User: The target is a bacterial TfoX C-terminal domain-containing protein, possibly just one domain of it. Where does this 94-residue minibinder sit on it?

Target sequence: MSKLSDMENIGPTLEQRLINAGITTPIELRKLGSKSAYVILKEHDIDACINTLYALEGAIQGIRWHDLADDIKADLKRFADSEKK

Starting binder sequence: SEEERMERAIDRLHREAVEALRMAGVTSKRVFRLAKRLLRIHFKAFGKKAMEEFVEELRRKAERQGPDPALRDPLKGAYFLFRALIEFLIRLSQ

Predicted complex (target, then binder):
Amino acid sequence: MSKLSDMENIGPTLEQRLINAGITTPIELRKLGSKSAYVILKEHDIDACINTLYALEGAIQGIRWHDLADDIKADLKRFADSEKK
Amino acid sequence: SEEERMERAIDRLHREAVEALRMAGVTSKRVFRLAKRLLRIHFKAFGKKAMEEFVEELRRKAERQGPDPALRDPLKGAYFLFRALIEFLIRLSQ
Repeated sequence: MSKLSDMENIGPTLEQRLINAGITTPIELRKLGSKSAYVILKEHDIDACINTLYALEGAIQGIRWHDLADDIKADLKRFADSEKK
Repeated sequence: SEEERMERAIDRLHREAVEALRMAGVTSKRVFRLAKRLLRIHFKAFGKKAMEEFVEELRRKAERQGPDPALRDPLKGAYFLFRALIEFLIRLSQ
């Protein structure tokens, strides 16, 4: 069974943060999507930031977050900015 | 407008979700606000009918469980909500 830390961009620290927030498997993360996972993680973790959201989306797509398409990054940025309110 | 109709539908679903969460024992306004944010994200992704089904499943889950005083803790209340959503989304794709 694959682990969250087997996914791109997810190391042991982010894996533990996700598990503590109730997201325990790659299947669960993929079904939630990056935006919902980010929202859930922020309820448990004050350190979540825009780079965390990029990491989650890259993990779901199976790519390094630096390789996310520009329009995807822009959409995620708009979402993260709306969450600061 | 379509945005206004969407927001009215989200507001209605949110009220029903809050009722279900209260039935389970949740009292935290943080968890109620979280439910609205999650409903909005997934309404945009899956549409009104899917979110009506999710809220109905949330209500049924709360009814089966009955009130649980532990869910007054915001993190445990959030966990209850998150697990219900995850289980629903997995079923939706079947």

Expert: The site is a mostly helical surface with a loop around Gly22. All structures and binding effects described here are computed, not measured.

From the binder's second helix, Arg30 and Arg37 form salt bridges with target Glu43, Leu38 and His42 meet target Ser36, and Ile41 lies against target Lys35 and Phe79. The binder's fourth helix runs from target His44, past the loop, to Glu28, Lys31 and Leu32.

User: The starting design is the running best for the first round. What does binder Leu38 to Lys do?

Expert: Computed binding goes down sharply. Leu38, on the second helix, rests against target Ser36, whereas the lysine variant cannot be placed on the target with confidence. A likely reason is that a charged group is costly to bury where a nonpolar side chain fits.

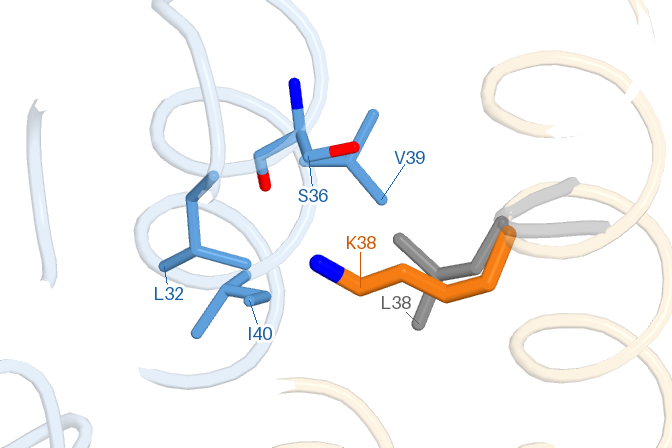
Binder Leu38 to Lys, overlaid on the earlier pose near target Leu32, Ser36, Val39 and Ile40, with the old side chain gray, the new one orange and target residues blue. In every panel, a dashed line is a polar contact in that particular model; the text counts only contacts that most of the models share.

User: What about binder Arg37 to Thr together with Ile86 to Val?

Expert: The pair is predicted to improve binding greatly and becomes the running best. On the second helix, position 37 trades salt bridges with target Glu43 and Glu83 for packing against target Val39. On the fourth, Val86 keeps isoleucine's contacts with target Glu28 and Leu32, and nearby binder Phe82 gains target Ile23. Smaller side chains may let the helices settle closer, though neither mutation can be credited alone.

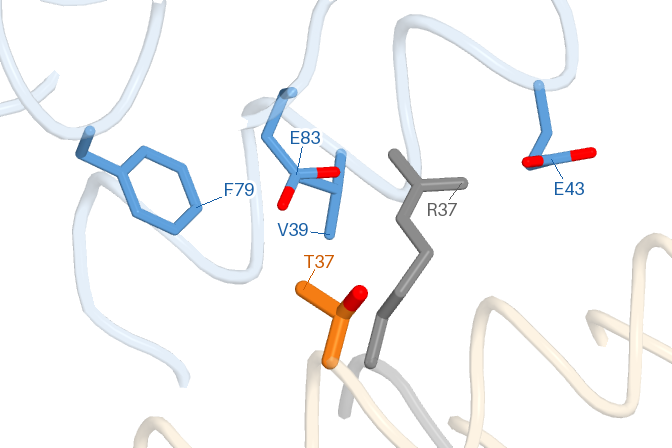
Binder Arg37 to Thr, with target Val39, Glu43, Phe79 and Glu83.

User: With those two in place, how does binder Tyr79 to Arg fare?

Expert: The predicted effect is positive, and the mutation is carried forward. Tyr79, on the fourth helix, lies against target Gly22, while arginine donates a hydrogen bond to the backbone of target Asn20. Backbone carbonyls are often exposed where a helix ends, which may suit a long, positively charged donor.

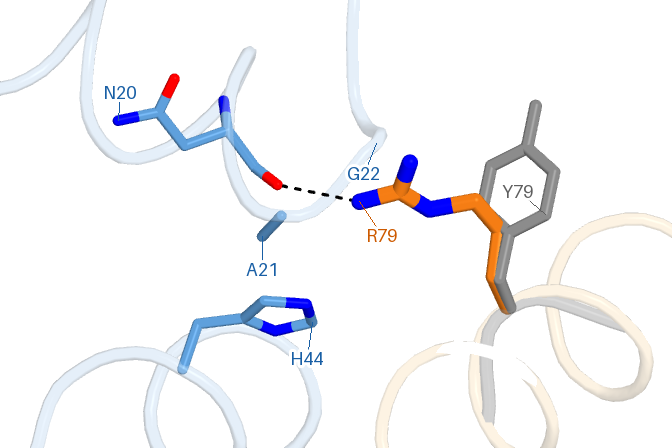
Binder Tyr79 to Arg beside target Asn20, Ala21, Gly22 and His44.

User: And binder Arg30 to Tyr combined with Leu89 to Trp?

Expert: The calculation strongly disfavors this pair. In the running best, Arg30 holds target Glu43 through a salt bridge and a hydrogen bond to its backbone, and Leu89, on the fourth helix, leans on target Lys31. The variant has no reliable bound arrangement. Lost charge pairing, added bulk or both could be responsible.

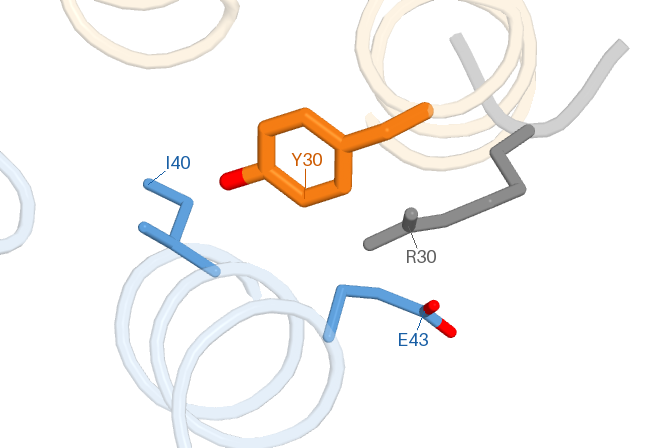
Binder Arg30 to Tyr, with target Ile40 and Glu43.

User: What happens with binder Leu34 to Trp?

Expert: This variant is predicted to bind much more weakly. Tryptophan keeps leucine's contact with target Val39 and adds packing and a hydrogen bond to target Glu43. However, binder Arg30, a turn away on the second helix, loses its bond to that glutamate's backbone, and binder Leu75 loses touch with the same residue. The ring seems to disrupt its neighbors, at a cost that a new bond from binder Arg83 to target Gly22 does not repay.

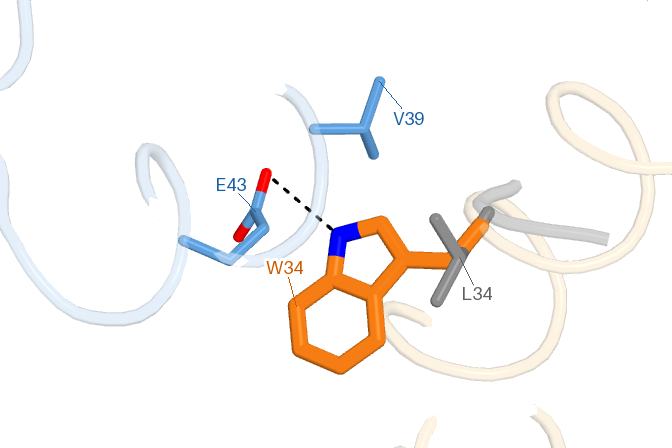
Binder Leu34 to Trp next to target Val39 and Glu43.

User: How does binder Arg79 to Asn compare?

Expert: The predicted effect is strongly negative, so Arg79 stays. Asparagine bonds to target His44 instead of the Asn20 backbone, while binder Arg83 gains a bond to the backbone of target Gly22. Arginine's reach and charge at the helix end probably matter more than simply having a hydrogen bond.

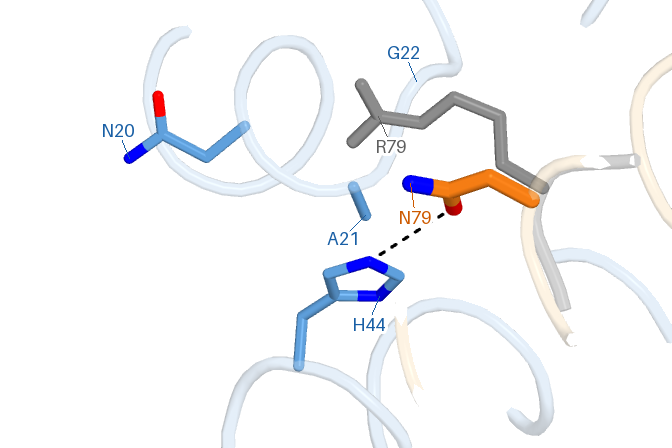
Binder Arg79 to Asn among target Asn20, Ala21, Gly22 and His44.

User: What of a round pairing binder Leu38 to Arg with Arg83 to Asn?

Expert: It is predicted to impair binding severely. The mutations remove the leucine resting on target Ser36 and the fourth-helix arginine paired with target Glu28, and no trustworthy complex emerges. This round cannot separate the two, but it echoes the lysine result, suggesting that position 38 tolerates positive charge poorly.

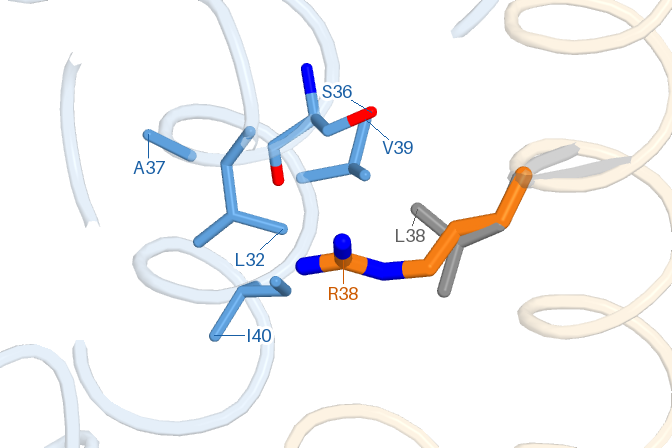
Binder Leu38 to Arg, overlaid on the earlier pose, with target Leu32, Ser36, Val39 and Ile40.

User: What does binder Ile90 to Met do?

Expert: Computed binding goes down. Ile90, late in the fourth helix, touches target Lys31. Methionine keeps that contact and extends to target Ile27, but binder Val86 loses its contact with target Glu28. The longer side chain may gain reach at the expense of the packing beside it.

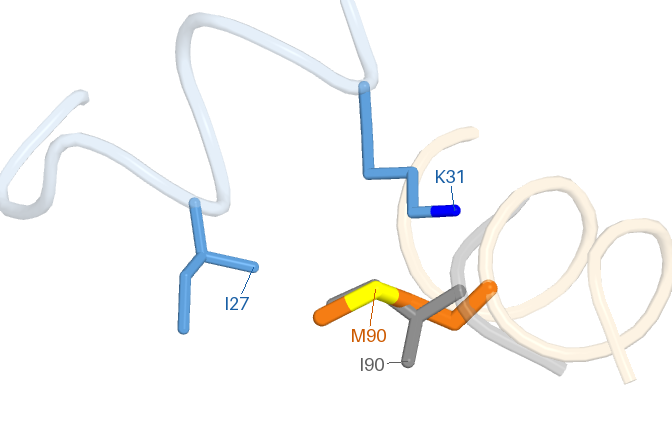
Binder Ile90 to Met near target Ile27 and Lys31.

User: And binder Arg83 to Thr?

Expert: Computed binding is about level, and the running best keeps Arg83. The salt bridge to target Glu28 dwindles to a glancing contact. Binder Leu34 shifts from target Val39 to Ile40, binder Leu75 shifts from target Glu43 to Ala21, and binder Arg79 gains a bond to the backbone of target Gly22. Either the salt bridge contributes little or these adjustments offset its loss.

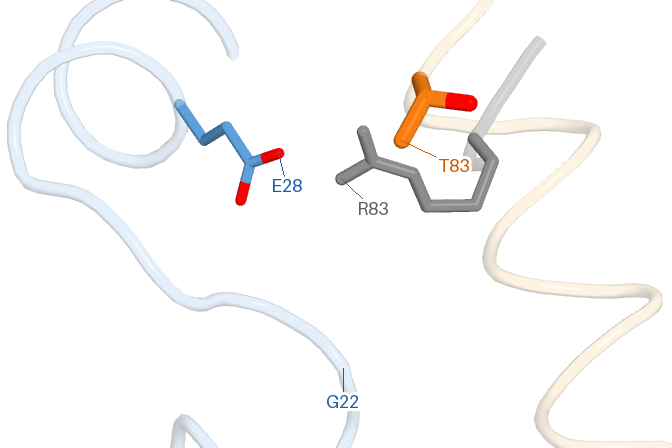
Binder Arg83 to Thr, with target Gly22 and Glu28.

User: How does binder Leu89 to Phe turn out?

Expert: It is heavily disfavored by the calculation. Leucine sits against target Lys31, which phenylalanine only grazes. Elsewhere, binder Phe82 gains target Leu32 and binder Leu75 loses target Glu43. Lysine's hydrocarbon stem offers a packing surface, and a branched aliphatic side chain may match it better here than a flat ring.

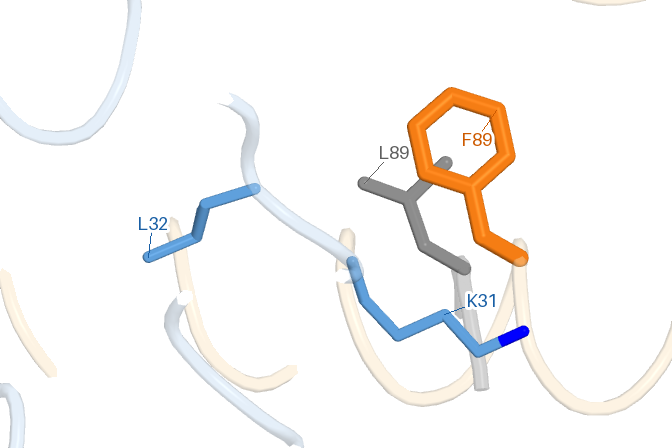
Binder Leu89 to Phe beside target Lys31 and Leu32.

User: What about binder Leu89 to Tyr?

Expert: Computed binding again goes far down. Tyrosine also gives up most of leucine's contact with target Lys31, although binder Phe82 and Leu85 both pick up target Leu32. With or without a hydroxyl, the ring fares badly, which points to shape and suggests that Trp89 could have contributed to the earlier paired loss.

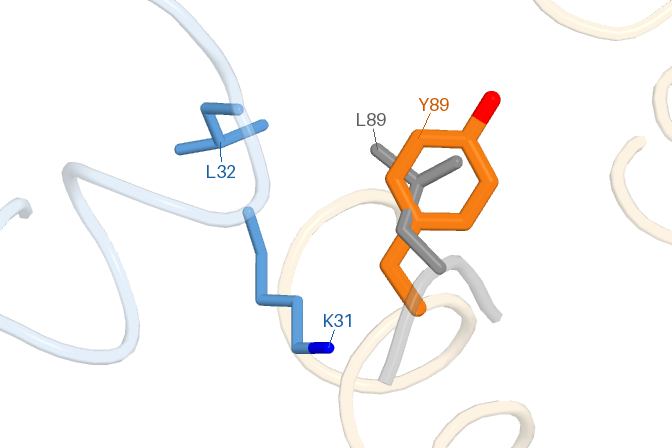
Binder Leu89 to Tyr beside target Lys31 and Leu32.

User: What is the result for binder Ile90 to Arg?

Expert: The variant is predicted to bind more weakly. Like methionine, arginine keeps target Lys31 and adds Ile27, and again a neighbor suffers, as binder Leu89 comes away from Lys31. Binder Leu75 moves from target Glu43 to Ala21, and binder Leu34 and Phe82 gain target Ile40 and Leu32, respectively. Reaching toward Ile27 may unsettle this end of the helix.

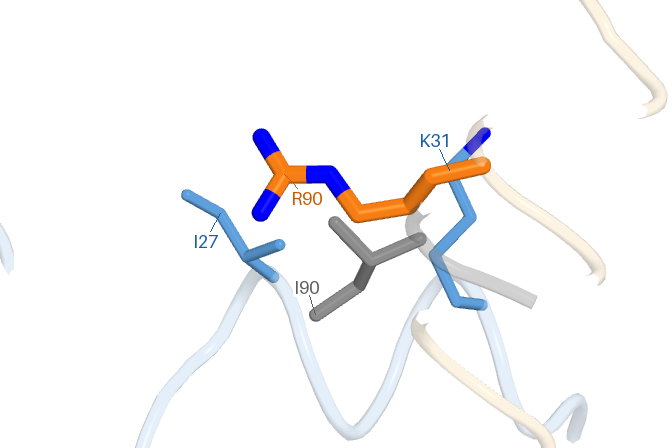
Binder Ile90 to Arg near target Ile27 and Lys31.

User: How about binder Phe82 to Thr?

Expert: Computed binding goes up, making this the running best. Phe82, on the fourth helix, spreads over target Ala21, Gly22, Ile23 and Ile40, and threonine retains only Gly22 and Ile40. Meanwhile binder Leu34 gains target Ile40 and Glu43, and binder Leu38 also reaches Ile40. Removing the ring plausibly makes room for the second helix to pack more closely.

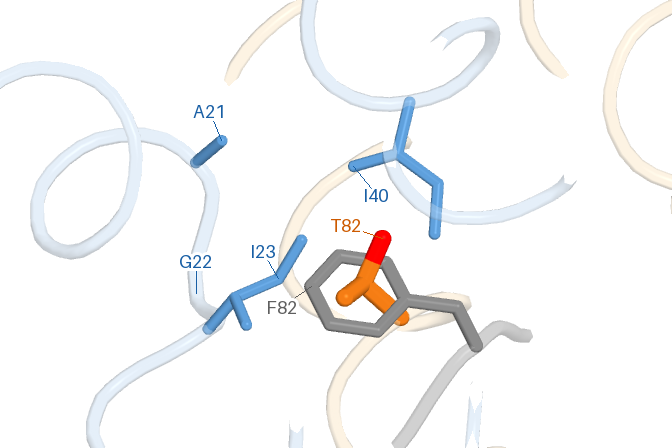
Binder Phe82 to Thr, with target Ala21, Gly22, Ile23 and Ile40.

User: On that design, what does binder Val86 to Trp do?

Expert: The predicted effect is large and negative. Valine nestles against target Glu28 and Leu32, while tryptophan lies on Glu28 and Lys31. Binder His42 also loses target Leu32, and binder Arg79 loses both its contact with target Gly22 and a bond it has by now to the backbone of target Ile19. Such scattered losses suggest that the bulky ring shifts the binder.

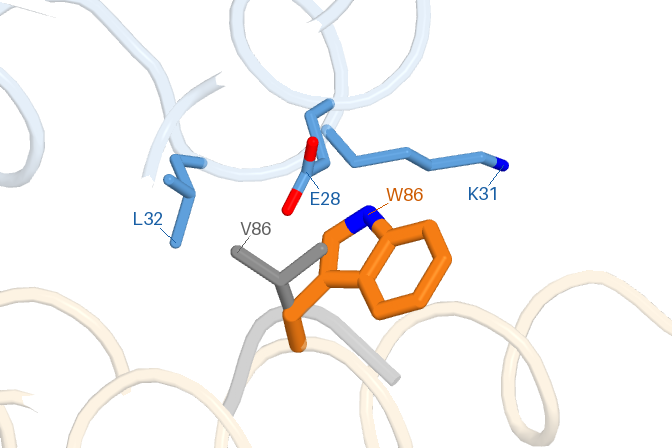
Binder Val86 to Trp among target Glu28, Lys31 and Leu32.

User: And binder Ile90 to Lys?

Expert: Predicted binding is essentially unchanged, so Ile90 stays. In this running best, isoleucine only brushes target Glu28 and Lys31. Lysine lies along Glu28 and forms a salt bridge with it, while binder Ser93 loses its packing against Lys31. The two changes may cancel, and a salt bridge open to water is often worth little.

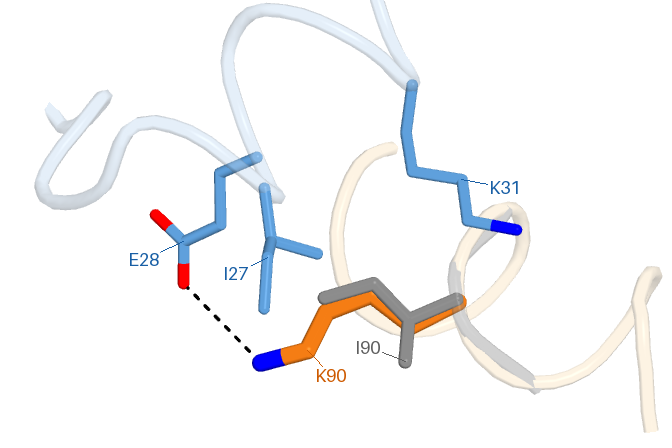
Binder Ile90 to Lys, with target Ile27, Glu28 and Lys31.

User: What happens with binder Leu75 to Tyr?

Expert: The predicted effect is roughly neutral, and Leu75 is retained. Both side chains, early in the fourth helix, rest on target His44, and the tyrosine variant adds a backbone hydrogen bond with it. The position appears to have room for a ring without profiting from one.

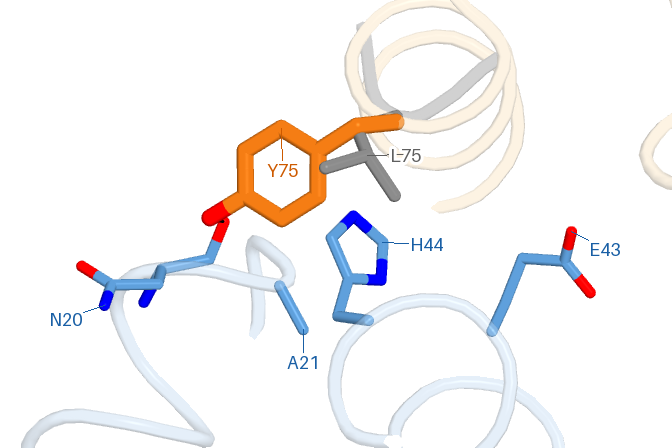
Binder Leu75 to Tyr near target Asn20, Ala21, Glu43 and His44.

User: How does a round with binder Val86 to Gly and Ile90 to Ser go?

Expert: Together they are predicted to impair binding. Glycine keeps no stable hold where valine meets target Glu28 and Leu32. Ser90 only skims Glu28, much as isoleucine does, and binder Ser93 stops packing against target Lys31. Lost packing and glycine's poor helix-forming tendency are plausible causes, but the serine's share is unknown.

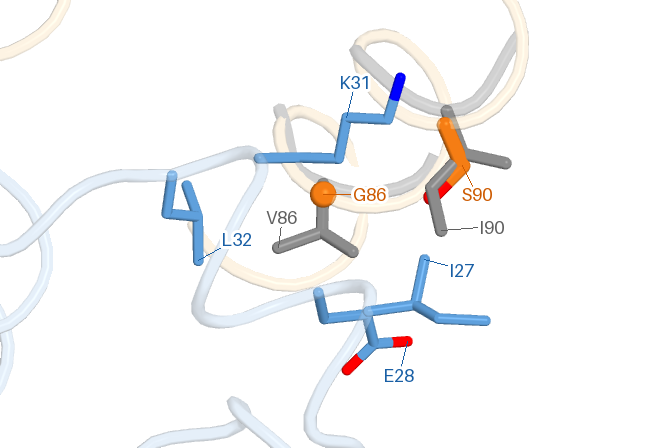
Binder Ile90 to Ser and Val86 to Gly, with target Ile27, Glu28, Lys31 and Leu32.

User: What about binder Val86 to Leu?

Expert: Computed binding holds about steady, so Val86 remains. Leucine keeps target Glu28 and Leu32 and adds Ile23, while binder His42 loses target Leu32 and binder Thr82 loses target Gly22. A modestly larger aliphatic side chain seems to fit, with gains and losses in balance.

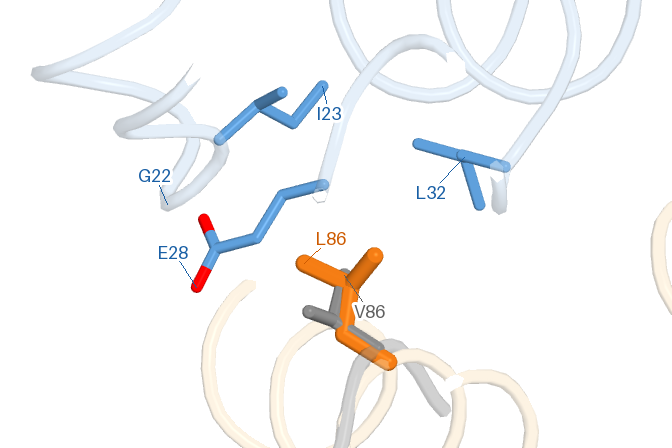
Binder Val86 to Leu among target Gly22, Ile23, Glu28 and Leu32.

User: Which design is best overall?

Expert: It is the one carrying Arg37 to Thr, Tyr79 to Arg, Phe82 to Thr and Ile86 to Val. It is predicted to bind much more tightly than the start, with a confidently modelled interface.

Its sequence is: SEEERMERAIDRLHREAVEALRMAGVTSKRVFRLAKTLLRIHFKAFGKKAMEEFVEELRRKAERQGPDPALRDPLKGARFLTRALVEFLIRLSQ

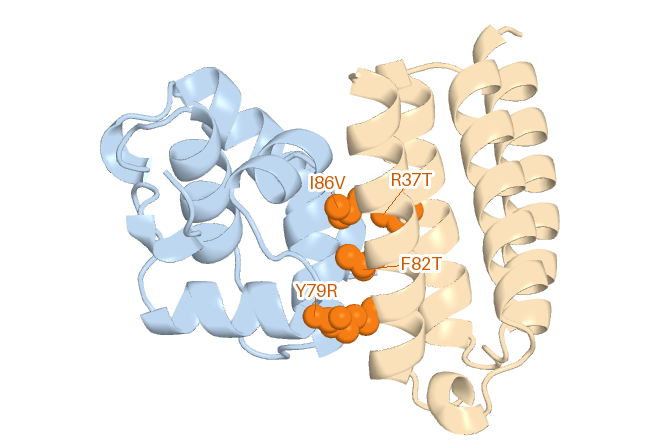
The whole final complex, with the target pale blue, the binder pale orange and side chains that differ from the start as orange spheres.

User: So what does this target want from a binder?

Expert: On the binder's second helix, the predictions favor leucines at 34 and 38 over target Ser36, Val39 and Ile40. Thr37 fits beside them, though its benefit is seen only together with Val86. The best design also keeps Arg30 on target Glu43, Ile41 on target Lys35 and Phe79, and His42 on target Ser36, none of them tested alone.

On the fourth helix, the predictions favor Arg79 reaching the backbone of target Ile19 and Asn20, a compact Thr82 by target Gly22 and Ile40, valine or leucine at 86 against target Glu28 and Leu32, and Leu89 along target Lys31. Tyrosine at 75, threonine at 83 and lysine at 90 are tolerated without clear gain.

They disfavor positive charge at binder position 38, asparagine at 79, tryptophan at 34 or 86, aromatic rings at 89, methionine or arginine at 90, and trimming 86 and 90 together to glycine and serine. Overall, they favor moderately sized side chains that fit this surface while leaving their neighbors' contacts intact.